Biochemist: The target is a HIRAN domain-containing protein from a Deltaproteobacteria bacterium: MSCSLIAMDFSVKLLTSQYDYMPQFYTKLVGVTFANQDGSDRQQIIEDLDDLLQQTSNVSLQLVREPQNSYDHNAIQVHDSQGRQIGYLSRSVSETLAPMMDNGIDVQCTLSQITGHSLDQNFGINIQIAY

The starting nanobody, numbered sequentially, is: QVQLQESGGGLVQPGGSLRLSCIASGRPLGSKLVGWFRQVPGKERTFVSGITWETGETYYVNSVKGRFTISRDRAKNTVYLQMNSLKPEDTAVYYCAAIYKVTKEAYWGQGTQVTVSS

A model of the two together, with the target as the first chain:
Amino acid sequence: MSCSLIAMDFSVKLLTSQYDYMPQFYTKLVGVTFANQDGSDRQQIIEDLDDLLQQTSNVSLQLVREPQNSYDHNAIQVHDSQGRQIGYLSRSVSETLAPMMDNGIDVQCTLSQITGHSLDQNFGINIQIAY
Amino acid sequence: QVQLQESGGGLVQPGGSLRLSCIASGRPLGSKLVGWFRQVPGKERTFVSGITWETGETYYVNSVKGRFTISRDRAKNTVYLQMNSLKPEDTAVYYCAAIYKVTKEAYWGQGTQVTVSS
């Protein structure tokens, strides 16, 4: 049995542990102040999510590819668990993630923090992405 | 459902002080504005003071600035209104409210009477 086979087993074990499967980063959503096509208000949905976050420790979000977007073929929508859109990933983040998602890489997305609680601010939302 | 219970109202002489309390229960206050409104018979409720629950930012109507202080105790889910240098025109029923920022929907307490009389 060669040393390269043992090294591959060690690498697979690291990949299935926390060392190789922990690339993650935080990013802020864009487009959080617009209405959705059905008329729903993204700010109100984010306010609903803020209430939910006060009651649960972990709120999962969904990334939805929008390759037909006429302004950005890498566009990625962000939805809550009920399928309501709350915004988009930024263009720079989408440029990196869209090809990965299109090639079947599972990209996880969770709510990290809601910002903008002051009365003179709109709500913002920070998310954690992991792949 | 947020439930609010006020206490601390009463009768006081001009120049006196009272401290109102508003205890919240049922659901966490979250991103809501929590504050005090007051109502004189025959008139609409008017804003007095508020505090954003998450950030602690405070708001006051001009007529109470320097005399009233709003504060919160997050551990007790309680908002306080310290009312100093009370005047007869401060006489009203004081209501605690928890208000959503975006929708403006509000939960109200039952009210507590404050009477400033010489």
């Amino acid at each position: 049995m060669s040393c390269s086979l043992i090294a591959m087993d060690f690498s697979v074990k690291l990949l299935t542990s926390q060392y190789d499967y922990m690339p993650q980063f935080y990013t802020k959503l864009v487009g959080v102040t617009f209405a959705n096509q059905d008329g729903s208000d993204r700010q109100q949905i984010i306010e609903d999510l803020d209430d939910l976050l006060q009651q649960t420790s972990n709120v999962s979000l969904q990334l939805v590819r929008e390759p037909q977007n006429s302004y950005d073929h890498n566009a990625i929508q962000v939805h809550d668990s009920q399928g309501r859109q709350i915004g988009y990933l930024s263009r720079s983040v989408s440029e990196t993630l869209a090809p990965m998602m299109d090639n079947g890489i599972d990209v996880q997305c969770t709510l990290s923090q809601i910002t903008g609680h002051s009365l003179d601010q709109n709500f913002g939302i920070n998310i954690q992405i992991a792949y | 459902q947020v439930q609010l219970q006020e206490s601390g109202g009463g009768l006081v002489q001009p120049g006196g002080s009272l401290r109102l309390s508003c205890i919240a229960s049922g659901r966490p206050l979250g991103s809501k504005l929590v504050g005090w409104f007051r109502q004189v018979p025959g008139k609409e409720r008017t804003f007095v003071s508020g505090i954003t629950w998450e950030t602690g930012e405070t708001y006051y109507v001009n007529s109470v600035k320097g005399r009233f202080t709003i504060s919160r105790d997050r551990a007790k889910n309680t908002v306080y209104l310290q009312m100093n240098s009370l005047k007869p025109e401060d006489t009203a029923v004081y209501y605690c409210a928890a208000i959503y920022k975006v929708t403006k929907e509000a939960y109200w307490g039952q009210g507590t009477q404050v009477t400033v009389s010489s």

Structural biologist: All the structures and binding effects here are computed predictions, not measurements.

Biochemist: What does Glu57→Arg do in the binder's CDR2?

Structural biologist: It is predicted to weaken binding greatly, so the starting design remains our template. Glu57 hydrogen-bonds to the target's Ser118, whereas the arginine version has no reliable docking position. A longer, oppositely charged side chain may fit poorly there.

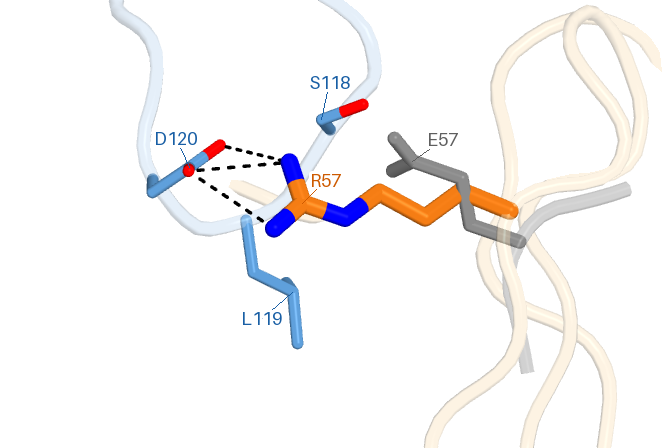
Glu57→Arg beside target Ser118, Leu119 and Asp120, with the old side chain gray, the new one orange and target residues blue. Here and below, any dashes link polar atoms that lie close in one sampled model; the description keeps to bonds found in a majority of the models.

Biochemist: And Thr103→His, in CDR3?

Structural biologist: A predicted gain, and this becomes the template. Threonine only rests against the target's Gln44. Histidine packs against Gln44 and Glu47, hydrogen-bonds to Asp48 and the Gln44 backbone, and bonds to Glu47 through its own backbone. Its larger, polar ring seems well matched to this acidic helix.

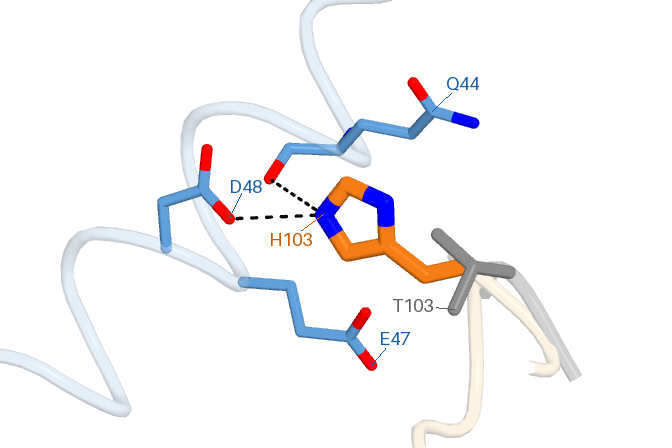
Thr103→His with target Gln44, Glu47 and Asp48.

Biochemist: How about Thr52→Leu in CDR2?

Structural biologist: Predicted binding is about the same, so threonine stays. Packing shifts from the target's His117 to Ser118 and Leu119, while the binder's Leu33 loses touch with Leu119. That looks like an even trade.

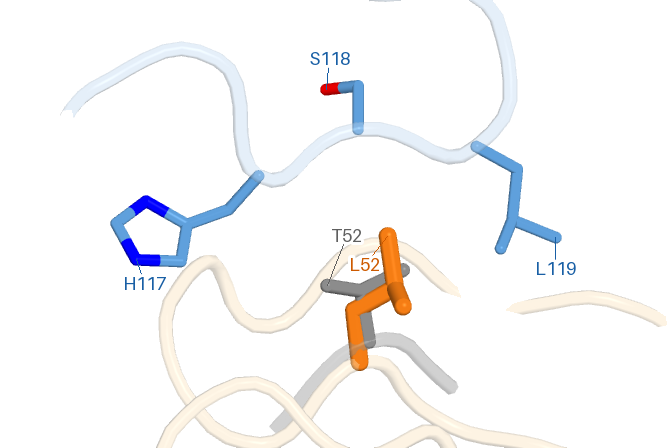
Thr52→Leu with target His117, Ser118 and Leu119.

Biochemist: What happens with Glu54→Gly in the same loop?

Structural biologist: That is predicted to weaken binding and is dropped. Glutamate lies against the target's His117, and glycine makes no lasting contact. Lost packing or a floppier loop could be responsible.

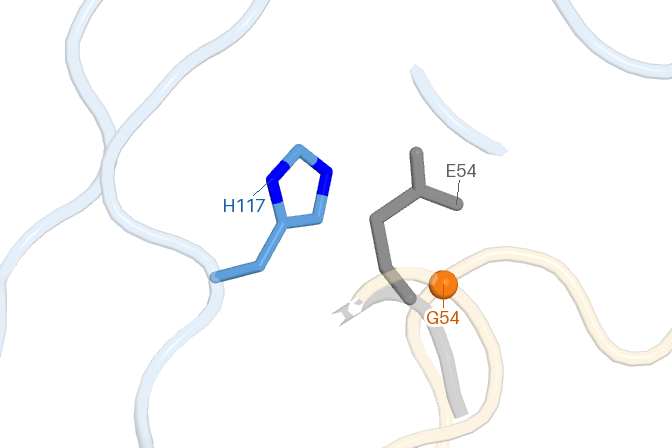
Glu54→Gly with target His117.

Biochemist: And Gly30→Val in CDR1?

Structural biologist: There is little predicted difference, and the template stands. Glycine grazes the target's Gln54, while valine packs against it and Asp50. The binder's Pro28 and Thr55 also gain contacts, but its Ser31 loses a hydrogen bond to Asp50 and packing with His117 and Phe123, perhaps cancelling the benefit.

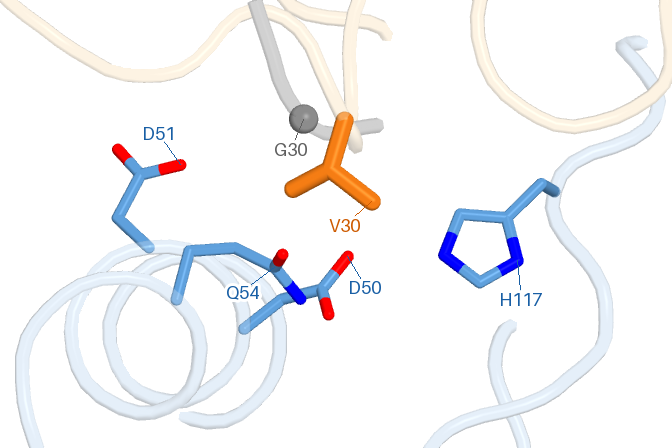
Gly30→Val with target Asp50, Asp51, Gln54 and His117.

Biochemist: What about combining Tyr59→Val in CDR2 with Val102→Lys and His103→Asn in CDR3?

Structural biologist: A large predicted loss, so none is kept. In the template, Tyr59 packs against the target's Leu119 and hydrogen-bonds to its backbone, Val102 nestles among Gln43, Gln44, Glu47 and Phe123, and His103 holds the helix. This candidate has no convincing bound arrangement. Lysine may crowd the valine's niche, but the effects can't be separated.

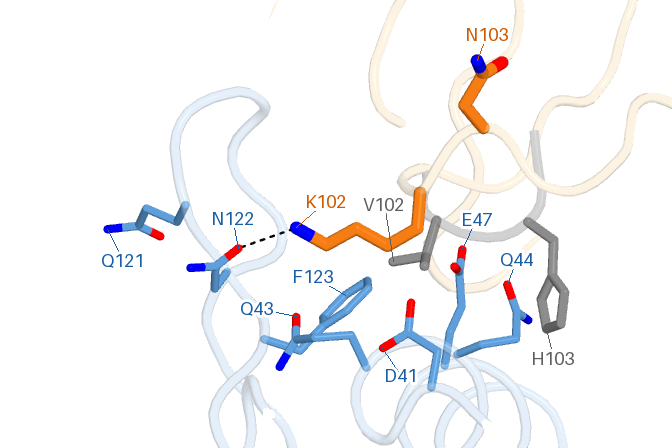
Val102→Lys and His103→Asn with target residues including Gln43, Gln44, Glu47 and Phe123.

Biochemist: And Tyr59→Arg alone?

Structural biologist: It is predicted to leave binding essentially unchanged, and tyrosine stays. Arginine still lies against the target's Leu119 but loses the bond to its backbone. That bond appears dispensable, at least when a long side chain preserves the packing.

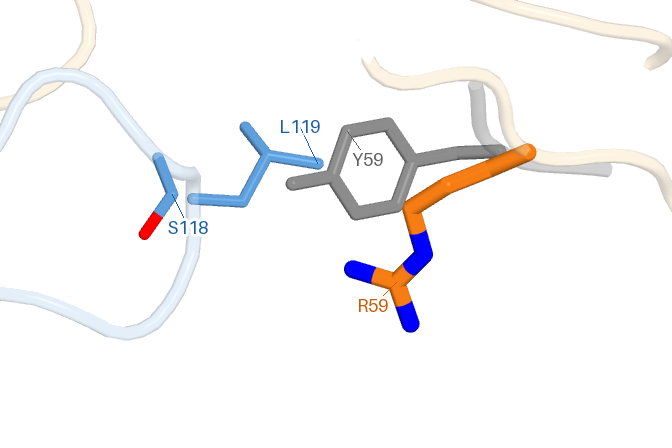
Tyr59→Arg with target Ser118 and Leu119.

Biochemist: How do Glu54→Asp, Tyr59→Asp and Val102→Asp fare together?

Structural biologist: They are predicted to weaken binding sharply and are discarded. The old residues pack against the target's His117, Leu119 and Phe123 respectively, while the new contacts are unknown because the placement is uncertain. Aspartate at 102 would put negative charge near the target's Glu47, a plausible but unisolated cause.

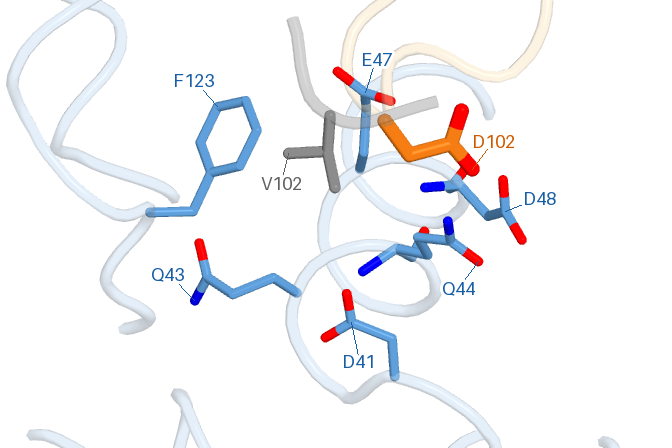
Val102→Asp laid onto the template's pose, with target residues including Asp41, Glu47, Asp48 and Phe123.

Biochemist: What does Pro28→Thr do in CDR1?

Structural biologist: It is neutral in the predictions and isn't adopted. Proline rests on the target's Gln54, which threonine only brushes, and the binder's Ser31 shifts its packing from His117 to Asp50. The proline contact seems to contribute little.

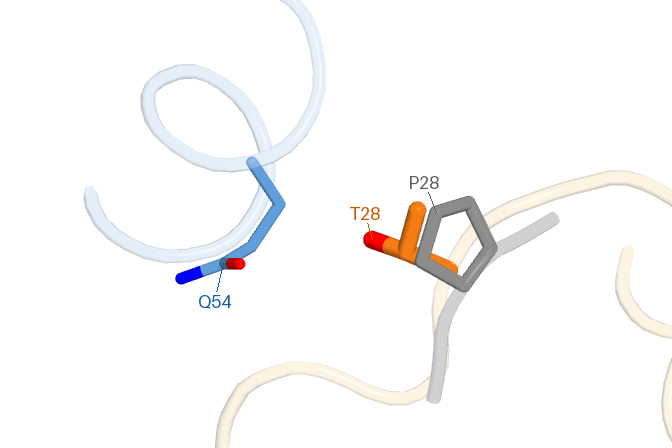
Pro28→Thr with target Gln54.

Biochemist: And Tyr59→Phe with Tyr100→Arg and Lys101→Ile, both in CDR3?

Structural biologist: The predicted loss is large, and the template holds. Tyr100 packs against the target's Glu47 and Asp51, hydrogen-bonding to the latter. Lys101 bonds to the backbones of Gly116, Ser118 and Gln121 and lies along Leu119 and Phe123. No trustworthy complex emerges for this candidate. Isoleucine lacks the amine for those bonds, though the other changes may also contribute.

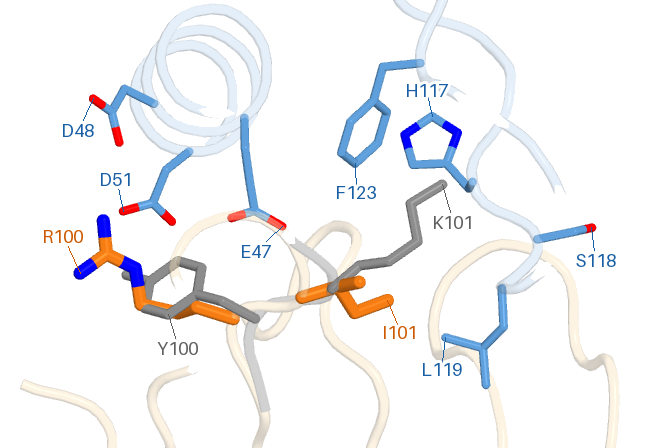
Lys101→Ile and Tyr100→Arg laid onto the template's pose, with target residues including Glu47, Asp51, Leu119 and Phe123.

Biochemist: What about Thr52→Val and Thr55→Ile in CDR2, plus Tyr100→Phe?

Structural biologist: Together they are predicted to strengthen binding, and all enter the template. Val52 keeps contact with the target's His117 and adds Leu119. Ile55 packs against His117 and Ser118, which threonine hardly reached. Phe100 stays on Glu47 but gives up Asp51. Better nonpolar coverage of the target's loop may explain the gain, but no single change can take the credit.

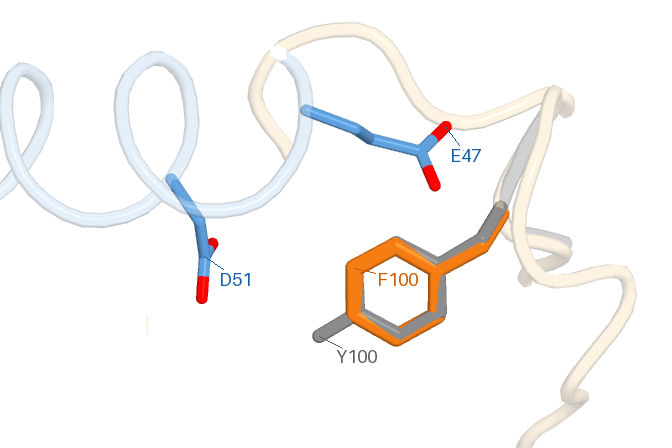
Tyr100→Phe with target Glu47 and Asp51.

Biochemist: And Ile55→Tyr, Glu57→Ile and His103→Thr?

Structural biologist: That brings a large predicted loss and is set aside. Tyr55 gains a hydrogen bond to the target's His117 but leaves Ser118, and Ile57 touches Ser118 without glutamate's hydrogen bond. Thr103 retains only Gln44 packing, losing Glu47 and Asp48. The binder's Val52 and Glu54 lose their contacts too. Undoing the earlier histidine gain probably accounts for part of it.

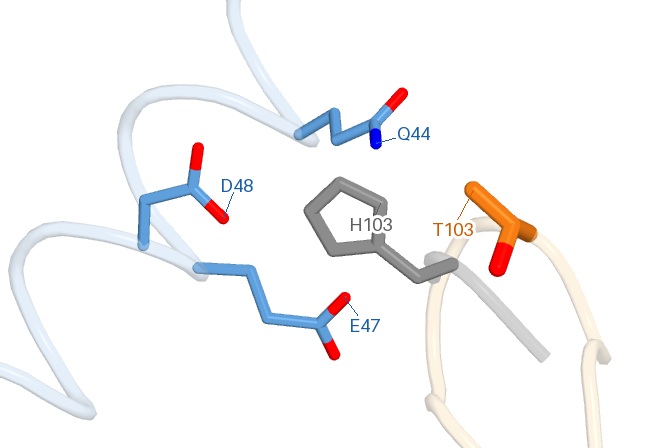
His103→Thr with target Gln44, Glu47 and Asp48.

Biochemist: What does Lys101→Ser do by itself?

Structural biologist: It is predicted to weaken binding severely, so lysine stays. With serine, the nanobody has no dependable placement. Lysine's long chain packs against the target's Leu119 and Phe123 while its amine can reach the loop's backbone oxygens. Serine is presumably too short for either job.

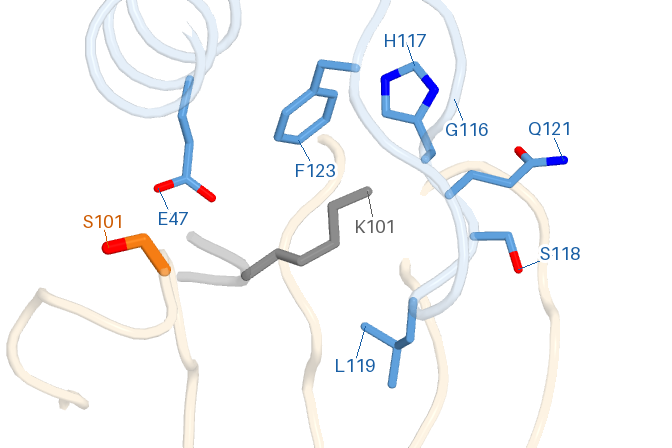
Lys101→Ser laid onto the template's pose, with target residues including Gly116, Ser118, Leu119, Gln121 and Phe123.

Biochemist: How about Arg27→Asn in CDR1, with Ile55→Thr and Tyr59→Met?

Structural biologist: A predicted loss, so the template is retained. Position 27 trades a salt bridge with the target's Asp51 for contact with Gln55. Thr55 keeps His117 but not Ser118, and Met59 still packs against Leu119. The binder's Val52 leaves His117, and its Glu57 exchanges the Ser118 hydrogen bond for Leu119 packing. Either the missing salt bridge or the rearranged CDR2 could matter.

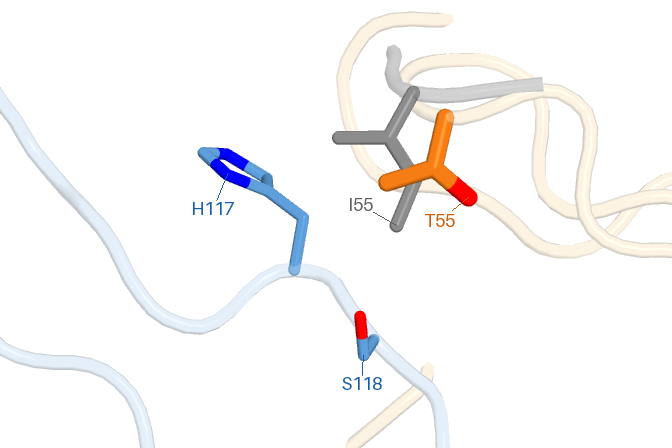
Ile55→Thr with target His117 and Ser118.

Biochemist: And Glu54→Gly, Phe100→Tyr and His103→Arg together?

Structural biologist: Predicted binding hardly moves, and none is carried forward. Gly54 again loses the target's His117, while Tyr100 restores packing and hydrogen bonding with Asp51. Arg103 forms a salt bridge with Asp48 in place of histidine's hydrogen bond, but packs only against Gln44. The CDR3 changes may offset glycine's earlier cost, although the template now differs.

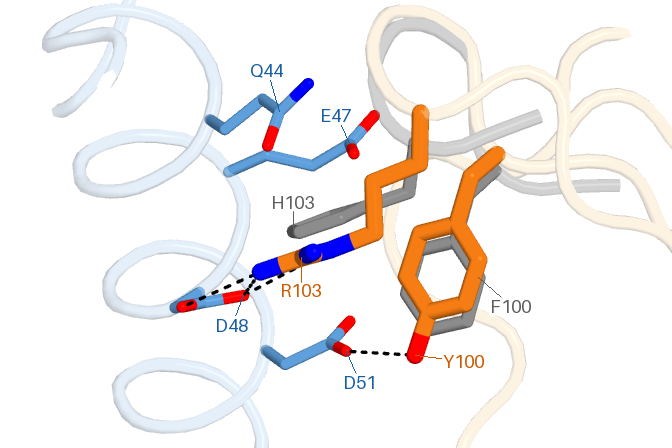
His103→Arg and Phe100→Tyr with target Gln44, Glu47, Asp48 and Asp51.

Biochemist: What about Lys32→Met in CDR1?

Structural biologist: It is predicted to strengthen binding and joins the template. Lysine's salt bridge with the target's Asp51 disappears, and methionine makes no persistent contact. The binder's Phe100 now packs against Asp51, while its Pro28 leaves Gln54 and its Ser31 leaves Phe123. These contacts don't readily explain the gain.

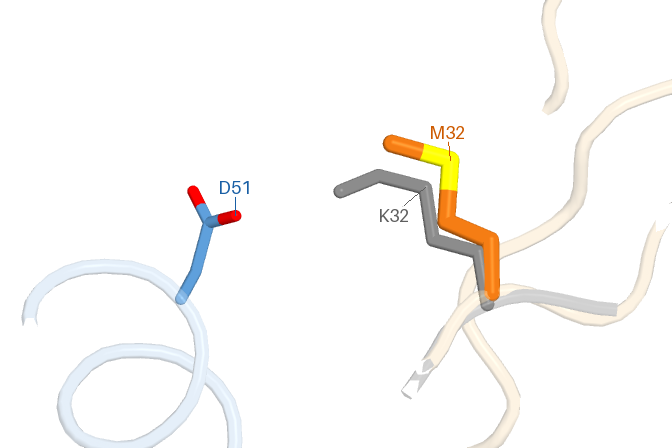
Lys32→Met with target Asp51.

Biochemist: Which design comes out best overall?

Structural biologist: That one, carrying Lys32→Met, Thr52→Val, Thr55→Ile, Tyr100→Phe and Thr103→His. Its interface is confidently modelled, with a large predicted gain over the start: QVQLQESGGGLVQPGGSLRLSCIASGRPLGSMLVGWFRQVPGKERTFVSGIVWEIGETYYVNSVKGRFTISRDRAKNTVYLQMNSLKPEDTAVYYCAAIFKVHKEAYWGQGTQVTVSS

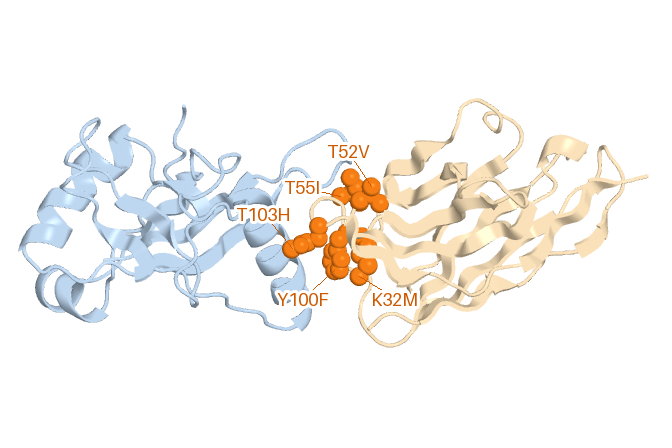
The final complex, with the target pale blue, the binder pale orange and the changed side chains as orange spheres.

Biochemist: So what does this target want from a binder?

Structural biologist: The predictions favor a CDR3 that bridges the target's acidic helix and its Gly116–Phe123 loop. That means Lys101 reaching the loop's backbone, compact Val102 beside Phe123, a large hydrogen-bond donor such as His103 facing Asp48, and an aromatic ring at 100 against Glu47.

In CDR2, they favor nonpolar Val52 and Ile55 around the target's His117, though the evidence comes from a combined change. They also favor keeping Glu54 against His117, Glu57 bonded to Ser118 and a sizeable side chain at 59 on Leu119. In CDR1, the best design keeps Arg27 paired with the target's Asp51 and Ser31 bonded to Asp50, but methionine is preferred at 32, so a salt bridge is not automatically an asset.

The clearest things to avoid are serine at 101, arginine at 57 and, less severely, glycine alone at 54. Charge at 102 is also suspect, though it appears only alongside other changes.